# Minibinder variants against a Phytophthora core-binding domain

This site poses a mixed chemical problem: exposed aromatic and aliphatic side chains lie among arginines and small hydroxyl-bearing residues, so a binder has to cover greasy surface without leaving polar groups stranded. The target is a core-binding (CB) domain-containing protein from Phytophthora, and the binder is a 70-residue helical minibinder.

Target sequence: MEGYDWVKLRSEVREIRENTVNPRSRTTYLNSYSRFLAWAAFNRQSYVSGGFIDTIGHVEDYTEQQLCAHVKQKLAQDRTIPPVDFDKLQAQDFVTWLVTLKRRDGGPLSYSALNTHRTALFNLYRDFGFTMAKTLESELANHFKGLKKS

Starting binder: HFRLQYDESEYSEDVVDMLRDLQEIADVAENGGNPADLESQDDLLLILADAVDQGAGEPVEQFLDAMEAQ

The two are predicted to dock like this:
Amino acid sequence: MEGYDWVKLRSEVREIRENTVNPRSRTTYLNSYSRFLAWAAFNRQSYVSGGFIDTIGHVEDYTEQQLCAHVKQKLAQDRTIPPVDFDKLQAQDFVTWLVTLKRRDGGPLSYSALNTHRTALFNLYRDFGFTMAKTLESELANHFKGLKKS
Amino acid sequence: HFRLQYDESEYSEDVVDMLRDLQEIADVAENGGNPADLESQDDLLLILADAVDQGAGEPVEQFLDAMEAQ
Repeated sequence: MEGYDWVKLRSEVREIRENTVNPRSRTTYLNSYSRFLAWAAFNRQSYVSGGFIDTIGHVEDYTEQQLCAHVKQKLAQDRTIPPVDFDKLQAQDFVTWLVTLKRRDGGPLSYSALNTHRTALFNLYRDFGFTMAKTLESELANHFKGLKKS
Repeated sequence: HFRLQYDESEYSEDVVDMLRDLQEIADVAENGGNPADLESQDDLLLILADAVDQGAGEPVEQFLDAMEAQ
């Protein structure tokens, strides 16, 4: 029966606790927001910056999973091209992506799992030198109140 | 039965929610289930990292100690 790699999880947590280094924190959040960016490239391409589309190529040649790995590789190699037009990104589209995320048993993710993806989005802005607008933060907070109640 | 020991007043509501999720994962494992059905390993790591970043390192270590002892 498949289970977690507890030794790897312990090792990753220890590195975070002992080091507070940006590369480990970046890697963790990179996994999350690369998934969102791959979804956006398929479903909301207008939010994906033209420069970033040029670097990742023809998205239709990939499955979403393959595109996620490709996006993650490109962001690990080069952080000079912002992957989204940060002025266009809307709370509703991020939440639309979140509700597509499912557990292996087909059930919805827990609120905590959904909320940590919001933290990763905040870090996407920070990692590229942007600050999330207060209106977007407020709209995200309102959507998350609704997700917690459901 | 394993129970995380922590003072909820020391943490934000978001962190308390994360620690409750860790307790649910431990409960599933104790009952012979597969907790990866609840959270993928990548999502679990994201929760653990976020909780540690917000000051909950001690209860995260309790959780890991309990899960490795099983």

All structures and binding effects here are computed, with none measured experimentally. Each candidate is built on the best design so far, called the baseline, and compared with it. Residues belong to the binder unless marked as the target's.

## Helix 1 and the face of helix 2

The first candidate is D14Y, in helix 1, where the aspartate hydrogen-bonds to target N115. On a quick pass, the swap seems to hurt predicted binding. No reliable bound structure emerges, so a poor fit of the ring at this polar spot is only a guess. D14 stays.

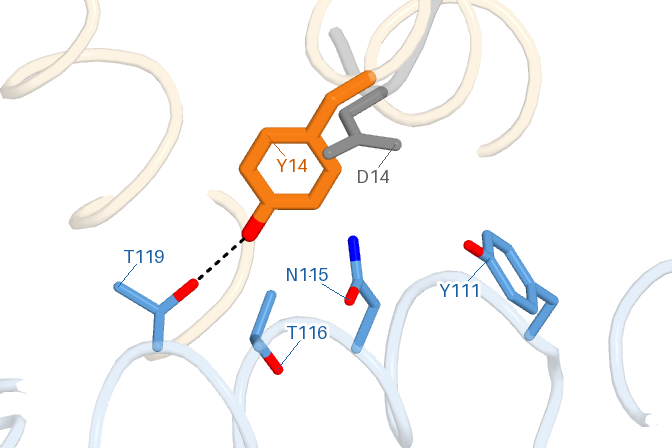
D14Y near target Y111, N115 and T116, with the old side chain gray, the new one orange and target residues blue. Dashes in these pictures mark polar contacts in a single prediction; the text counts only contacts that most of the models share.

D50N changes a helix 2 aspartate that rests against target T116 and T119 and hydrogen-bonds to the latter. With D50N in place, modelled binding is about the same as the baseline's. Asparagine makes the same contacts, suggesting that the charge is dispensable. The swap is not kept.

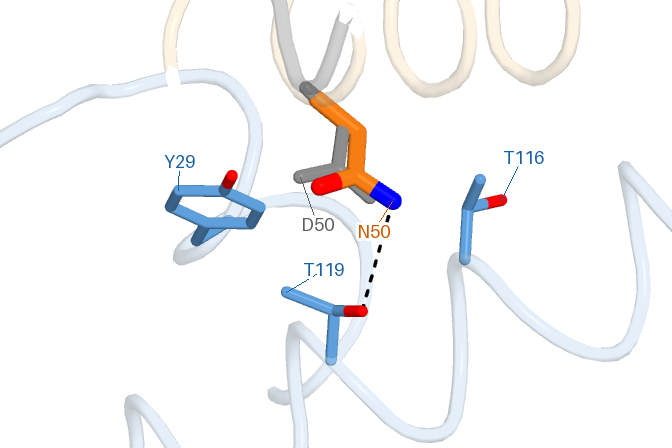
D50N beside target Y29, T116 and T119.

## Helices 2 and 3

L46I comes paired with F63Y. L46 in helix 2 sits against target T28, Y29 and T116, while F63 in helix 3 meets target W6. The call for the pair: predicted binding is down. The binder cannot be placed with confidence, and the pair is dropped. Either isoleucine's branching near the backbone or tyrosine's hydroxyl could be responsible.

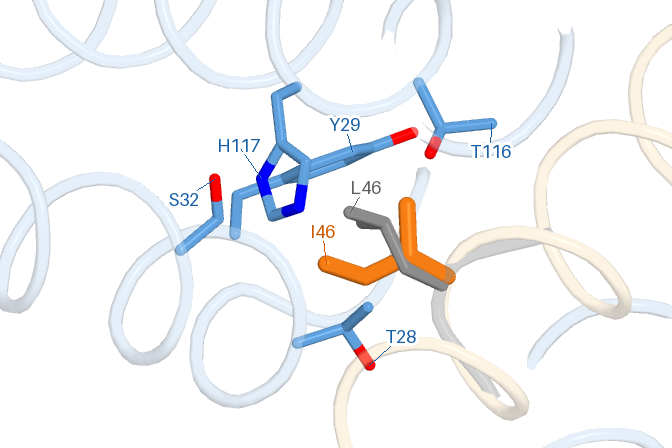
L46I among target T28, Y29, T116 and H117.

L48W and E68D replace a helix 2 leucine touching target V13 and a helix 3 glutamate salt-bridged to target R10. Once they are introduced, the design becomes a weaker predicted binder, with no dependable docking geometry. The indole may be too large, or the aspartate too short. Neither is kept.

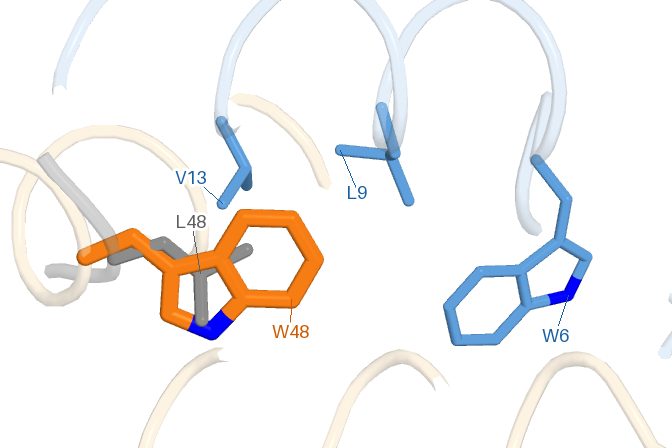
L48W near target W6, L9 and V13.

D53P and G57P go in together. D53 in helix 2 only grazes target I16, S25 and Y29, and the backbone of G57 in helix 3 hydrogen-bonds to target R17. At first look, the pair seems to hurt predicted binding badly. No trustworthy complex emerges. Proline lacks an amide hydrogen and restricts the backbone, so it plausibly distorts the turn between these helices. The baseline stands.

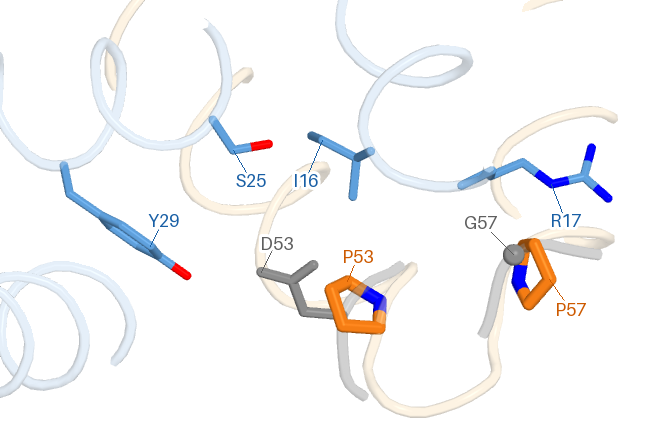
D53P and G57P near target I16, R17, S25 and Y29.

Next are Q41W and E68Y. Q41 in helix 2 lies along target Y4, D5 and L9, hydrogen-bonding to the backbone of target D5; E68 pairs with target R10. With both in place, computed binding roughly matches the baseline's. W41 loses the hydrogen bond but adds target K8, Y68 shifts to target V7, and E61 also loses its bridge to target R10. New packing may offset lost polar contacts. Neither swap is retained.

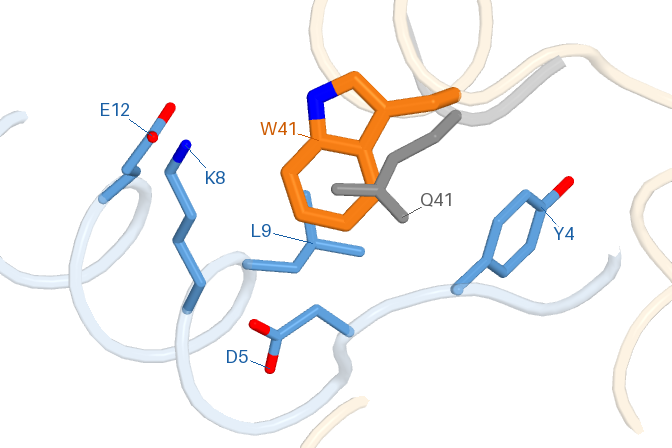
Q41W alongside target Y4, D5, K8 and L9.

## The loop before helix 2

E39M is combined with M67Q. Loop residue E39 hydrogen-bonds to target S110 and, through its backbone, to target Y4; M67 in helix 3 leans on target W6. Here the call is that predicted binding is up. M39 keeps only the backbone bond, and Q67 still touches target W6. These contacts do not explain the gain, and neither swap can be credited alone. Both enter the baseline.

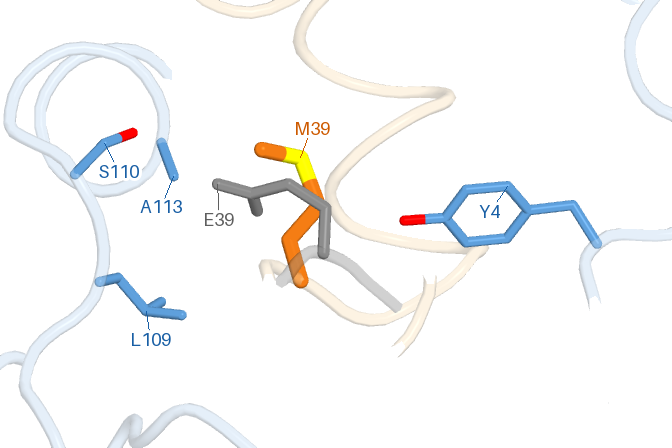
E39M near target Y4, L109, S110 and A113.

A36D alters a loop alanine nestled against target Y4. Once it is introduced, the design is expected to bind more weakly. D36 adds contact with target G3 and a salt bridge to target R104, while N34 loses its hydrogen bond to the backbone of target E2. Partly burying a charge next to D37 may cost more than the bridge returns. A36 stays.

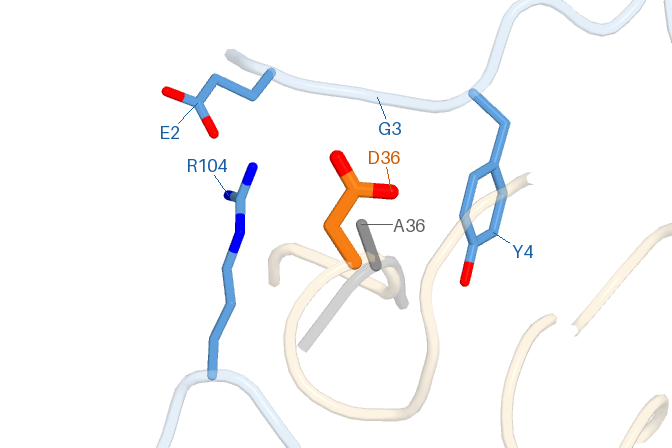
A36D with target E2, G3, Y4 and R104.

## Around the target's N-terminal helix

L45F and E68W enlarge a helix 2 leucine touching target L9, E12 and T28, and the glutamate paired with target R10. A quick pass suggests they hurt modelled binding. F45 additionally reaches target V13 and I16, and W68 lies against target V7 and R10 without a salt bridge. A49 leaves target T28, and D53 loses a bridge to target R26. The extra bulk may shift helix 2; both swaps are discarded.

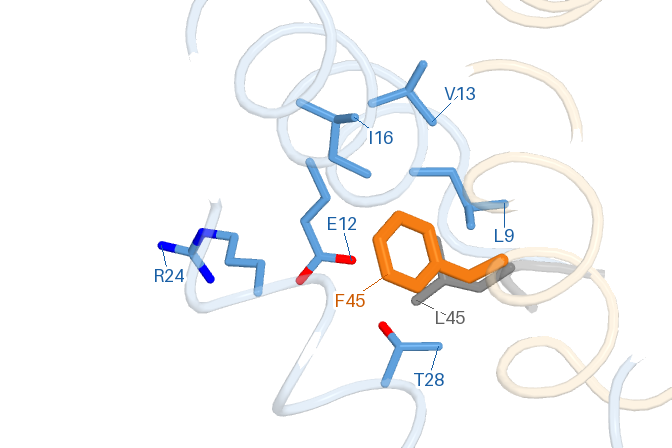
L45F among target L9, E12, V13, I16 and T28.

E61D shortens a helix 3 glutamate bridging target R10 and R17, while Q67M restores methionine beside target W6. With these in place, predicted binding is weaker than the baseline's. The bridges and the tryptophan contact survive, but neither D61 nor V52 now packs against target R17. Shorter reach, the loss of glutamine, or both could matter. The baseline is unchanged.

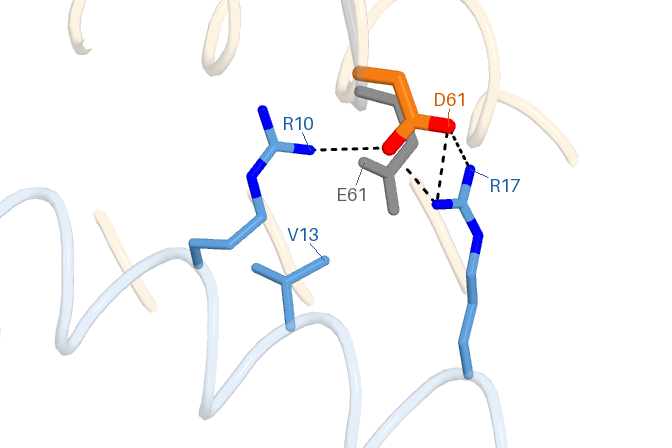
E61D facing target R10, V13 and R17.

I25L and E58D sit at the margins: I25 in helix 1 just brushes target Y4 and W6, and E58 in helix 3 scarcely reaches target R17. The computed call: binding is up. L25 remains peripheral, whereas D58 forms a salt bridge with target R17. In the loop, D37 gains a backbone hydrogen bond with target D105, and L38 meets target R103. The new bridge and a better-seated loop may both contribute, and the swaps carry forward together.

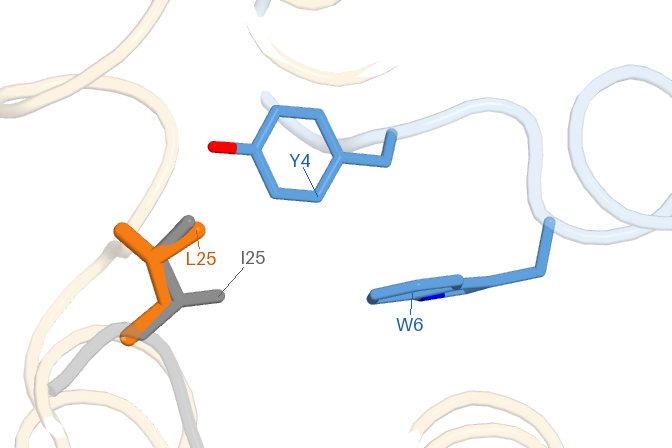
I25L near target Y4 and W6.

L64Y replaces a helix 3 leucine lodged among target W6, R10 and V13. Once tyrosine is introduced, the design becomes a weaker binder in the model. Y64 hydrogen-bonds to target R10, but E61 and D65 lose their bridges to that arginine, and both Y64 and V60 are out of contact with target V13. One hydrogen bond seems poor compensation, and L64 stays.

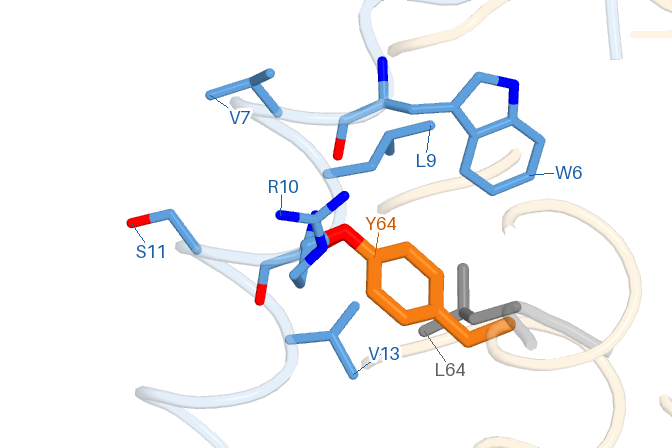
L64Y among target W6, R10 and V13.

Q41R changes the glutamine that touches target Y4 and L9 and bonds to the backbone of target D5. On a quick pass, it seems to hurt predicted binding. R41 trades target D5 for a salt bridge with target E12, while G57 and D58 lose their links to target R17. Reaching the new partner may tilt the binder. Q41 stays.

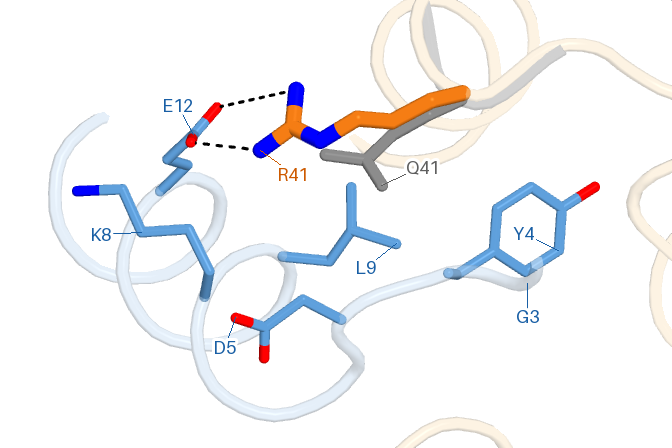
Q41R beside target Y4, D5, L9 and E12.

## Helix 2 and its flanks

P35I accompanies L46W. Loop residue P35 holds target Y4 through packing and a backbone hydrogen bond, and L46 fits among target T28, Y29, T116 and H117. With both in place, modelled binding is far weaker than the baseline's, and no convincing bound arrangement is found. Tryptophan may overfill the pocket, though losing proline could also loosen the loop. Both are dropped.

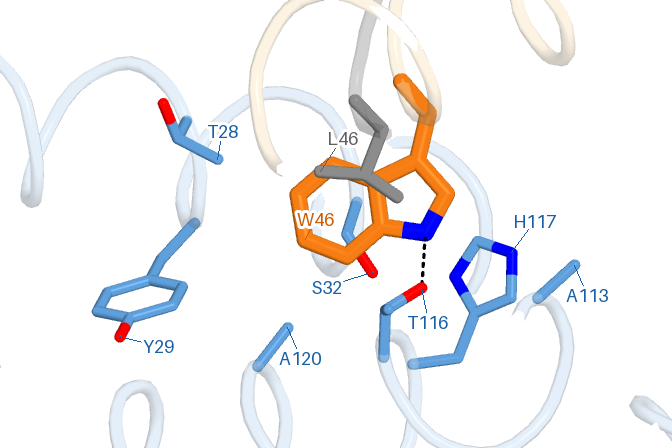
L46W among target T28, Y29, S32, T116 and H117.

D50T swaps an aspartate that, in this baseline, contacts only target T116. The call for D50T: predicted binding is up. T50 nestles against target T116 and T119, while M18 gains contact with target T116 and L44 with target W6. Since asparagine was neutral on the starting design, threonine's shape and methyl group are a likelier explanation than charge removal alone. T50 joins the baseline.

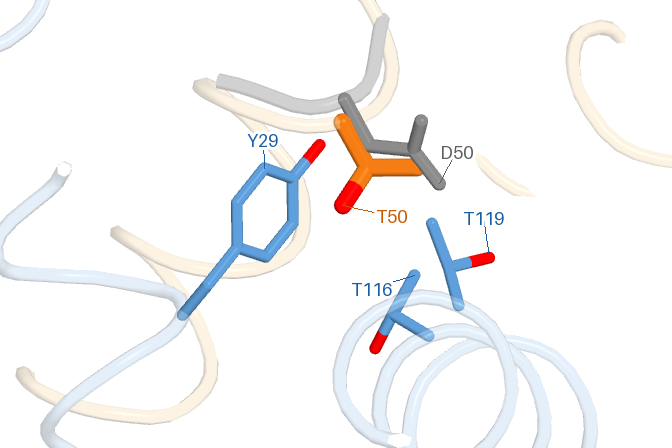
D50T beside target Y29, T116 and T119.

D43F replaces a helix 2 aspartate that salt-bridges target R35 and hydrogen-bonds to target H117. Once it is introduced, the design becomes a far weaker predicted binder. F43 finds no lasting partner, and D37 loses its backbone bond to target D105. The carboxylate probably anchors the helix in a way that a nonpolar ring cannot. D43 stays.

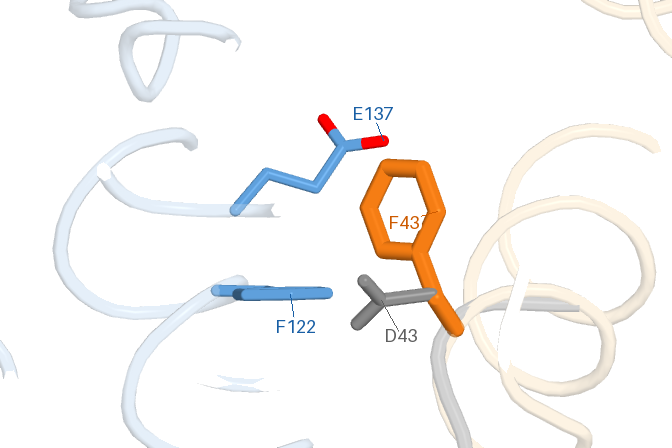
D43F with target F122 and E137, the old binder laid onto the new pose.

L46V is paired with L64Y. L46 now touches target Y29, S32, T116 and H117, and L64 touches target W6, R10 and V13. At first look, the pair seems to hurt computed binding severely. V46 picks up target T28 but loses target S32 and H117, and M18 and T50 come away from target T116. Y64 retains leucine's neighbours and adds a backbone bond to target R10. L64Y alone cost less on the previous baseline, suggesting that valine adds harm by underfilling the pocket. Neither is kept.

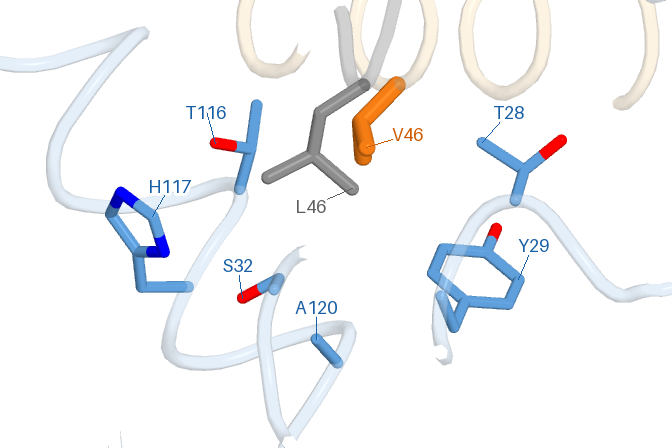
L46V among target T28, Y29, S32, T116 and H117.

I47Y changes a helix 2 isoleucine seated on target A113 and T116. With I47Y in place, predicted binding is much weaker than the baseline's. Y47 keeps those neighbours and adds target S112, but Q41 loses target L9 and L45 loses target T28. The ring may act as a wedge under the helix. I47 stays.

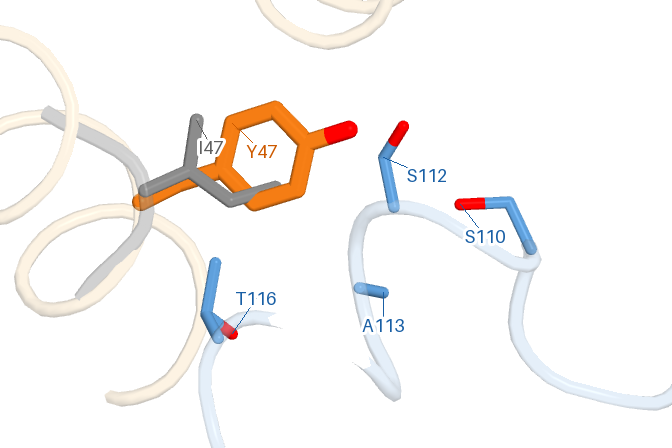
I47Y against target S112, A113 and T116.

P35L and D58Y replace the loop proline on target Y4 and the aspartate bridging target R17. The call for this pair: modelled binding is down. L35 keeps proline's contacts and adds target W6, although A36 leaves target Y4. Y58 only skims target R17, and G57 loses its hydrogen bond to that arginine. A looser hold there is a plausible cause, but the loop swap may contribute. Both are set aside.

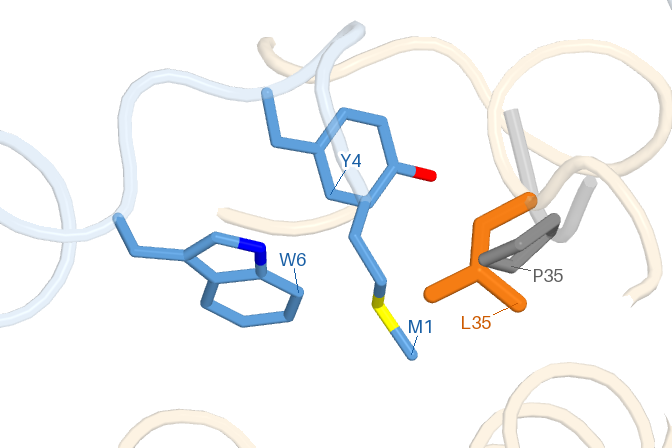
P35L near target M1, Y4 and W6.

## The whole interface

The best design carries I25L, E39M, D50T, E58D and M67Q. It is predicted to bind far better than the start, with a confidently modelled interface.

Final binder: HFRLQYDESEYSEDVVDMLRDLQELADVAENGGNPADLMSQDDLLLILATAVDQGAGDPVEQFLDAQEAQ

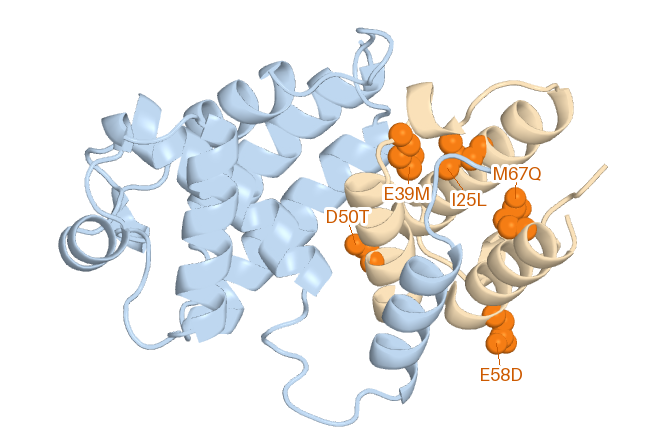
The final complex, with the target pale blue, the binder pale orange and side chains that differ from the start as orange spheres.

The predictions favor a core of medium-sized aliphatic side chains: L46 between target Y29 and H117, I47 over target A113 and T116, and L45, L48 and L64 along the target's N-terminal helix. Beside this core, they favor threonine at position 50, against target T116 and T119.

Around it, they favor well-placed polar groups: D43 at target R35 and H117, Q41 on the backbone of target D5, and the acids D58, E61, D65 and E68 facing target R10 and R17. D14 is best left on target N115, and compact P35 and A36 on target Y4. Support for M39 with Q67, and for L25 with D58, comes only in pairs.

The predictions argue against aromatic replacements in the aliphatic core, reshaping L46, prolines where helices 2 and 3 meet, and new salt bridges or hydrogen bonds gained at the expense of existing contacts.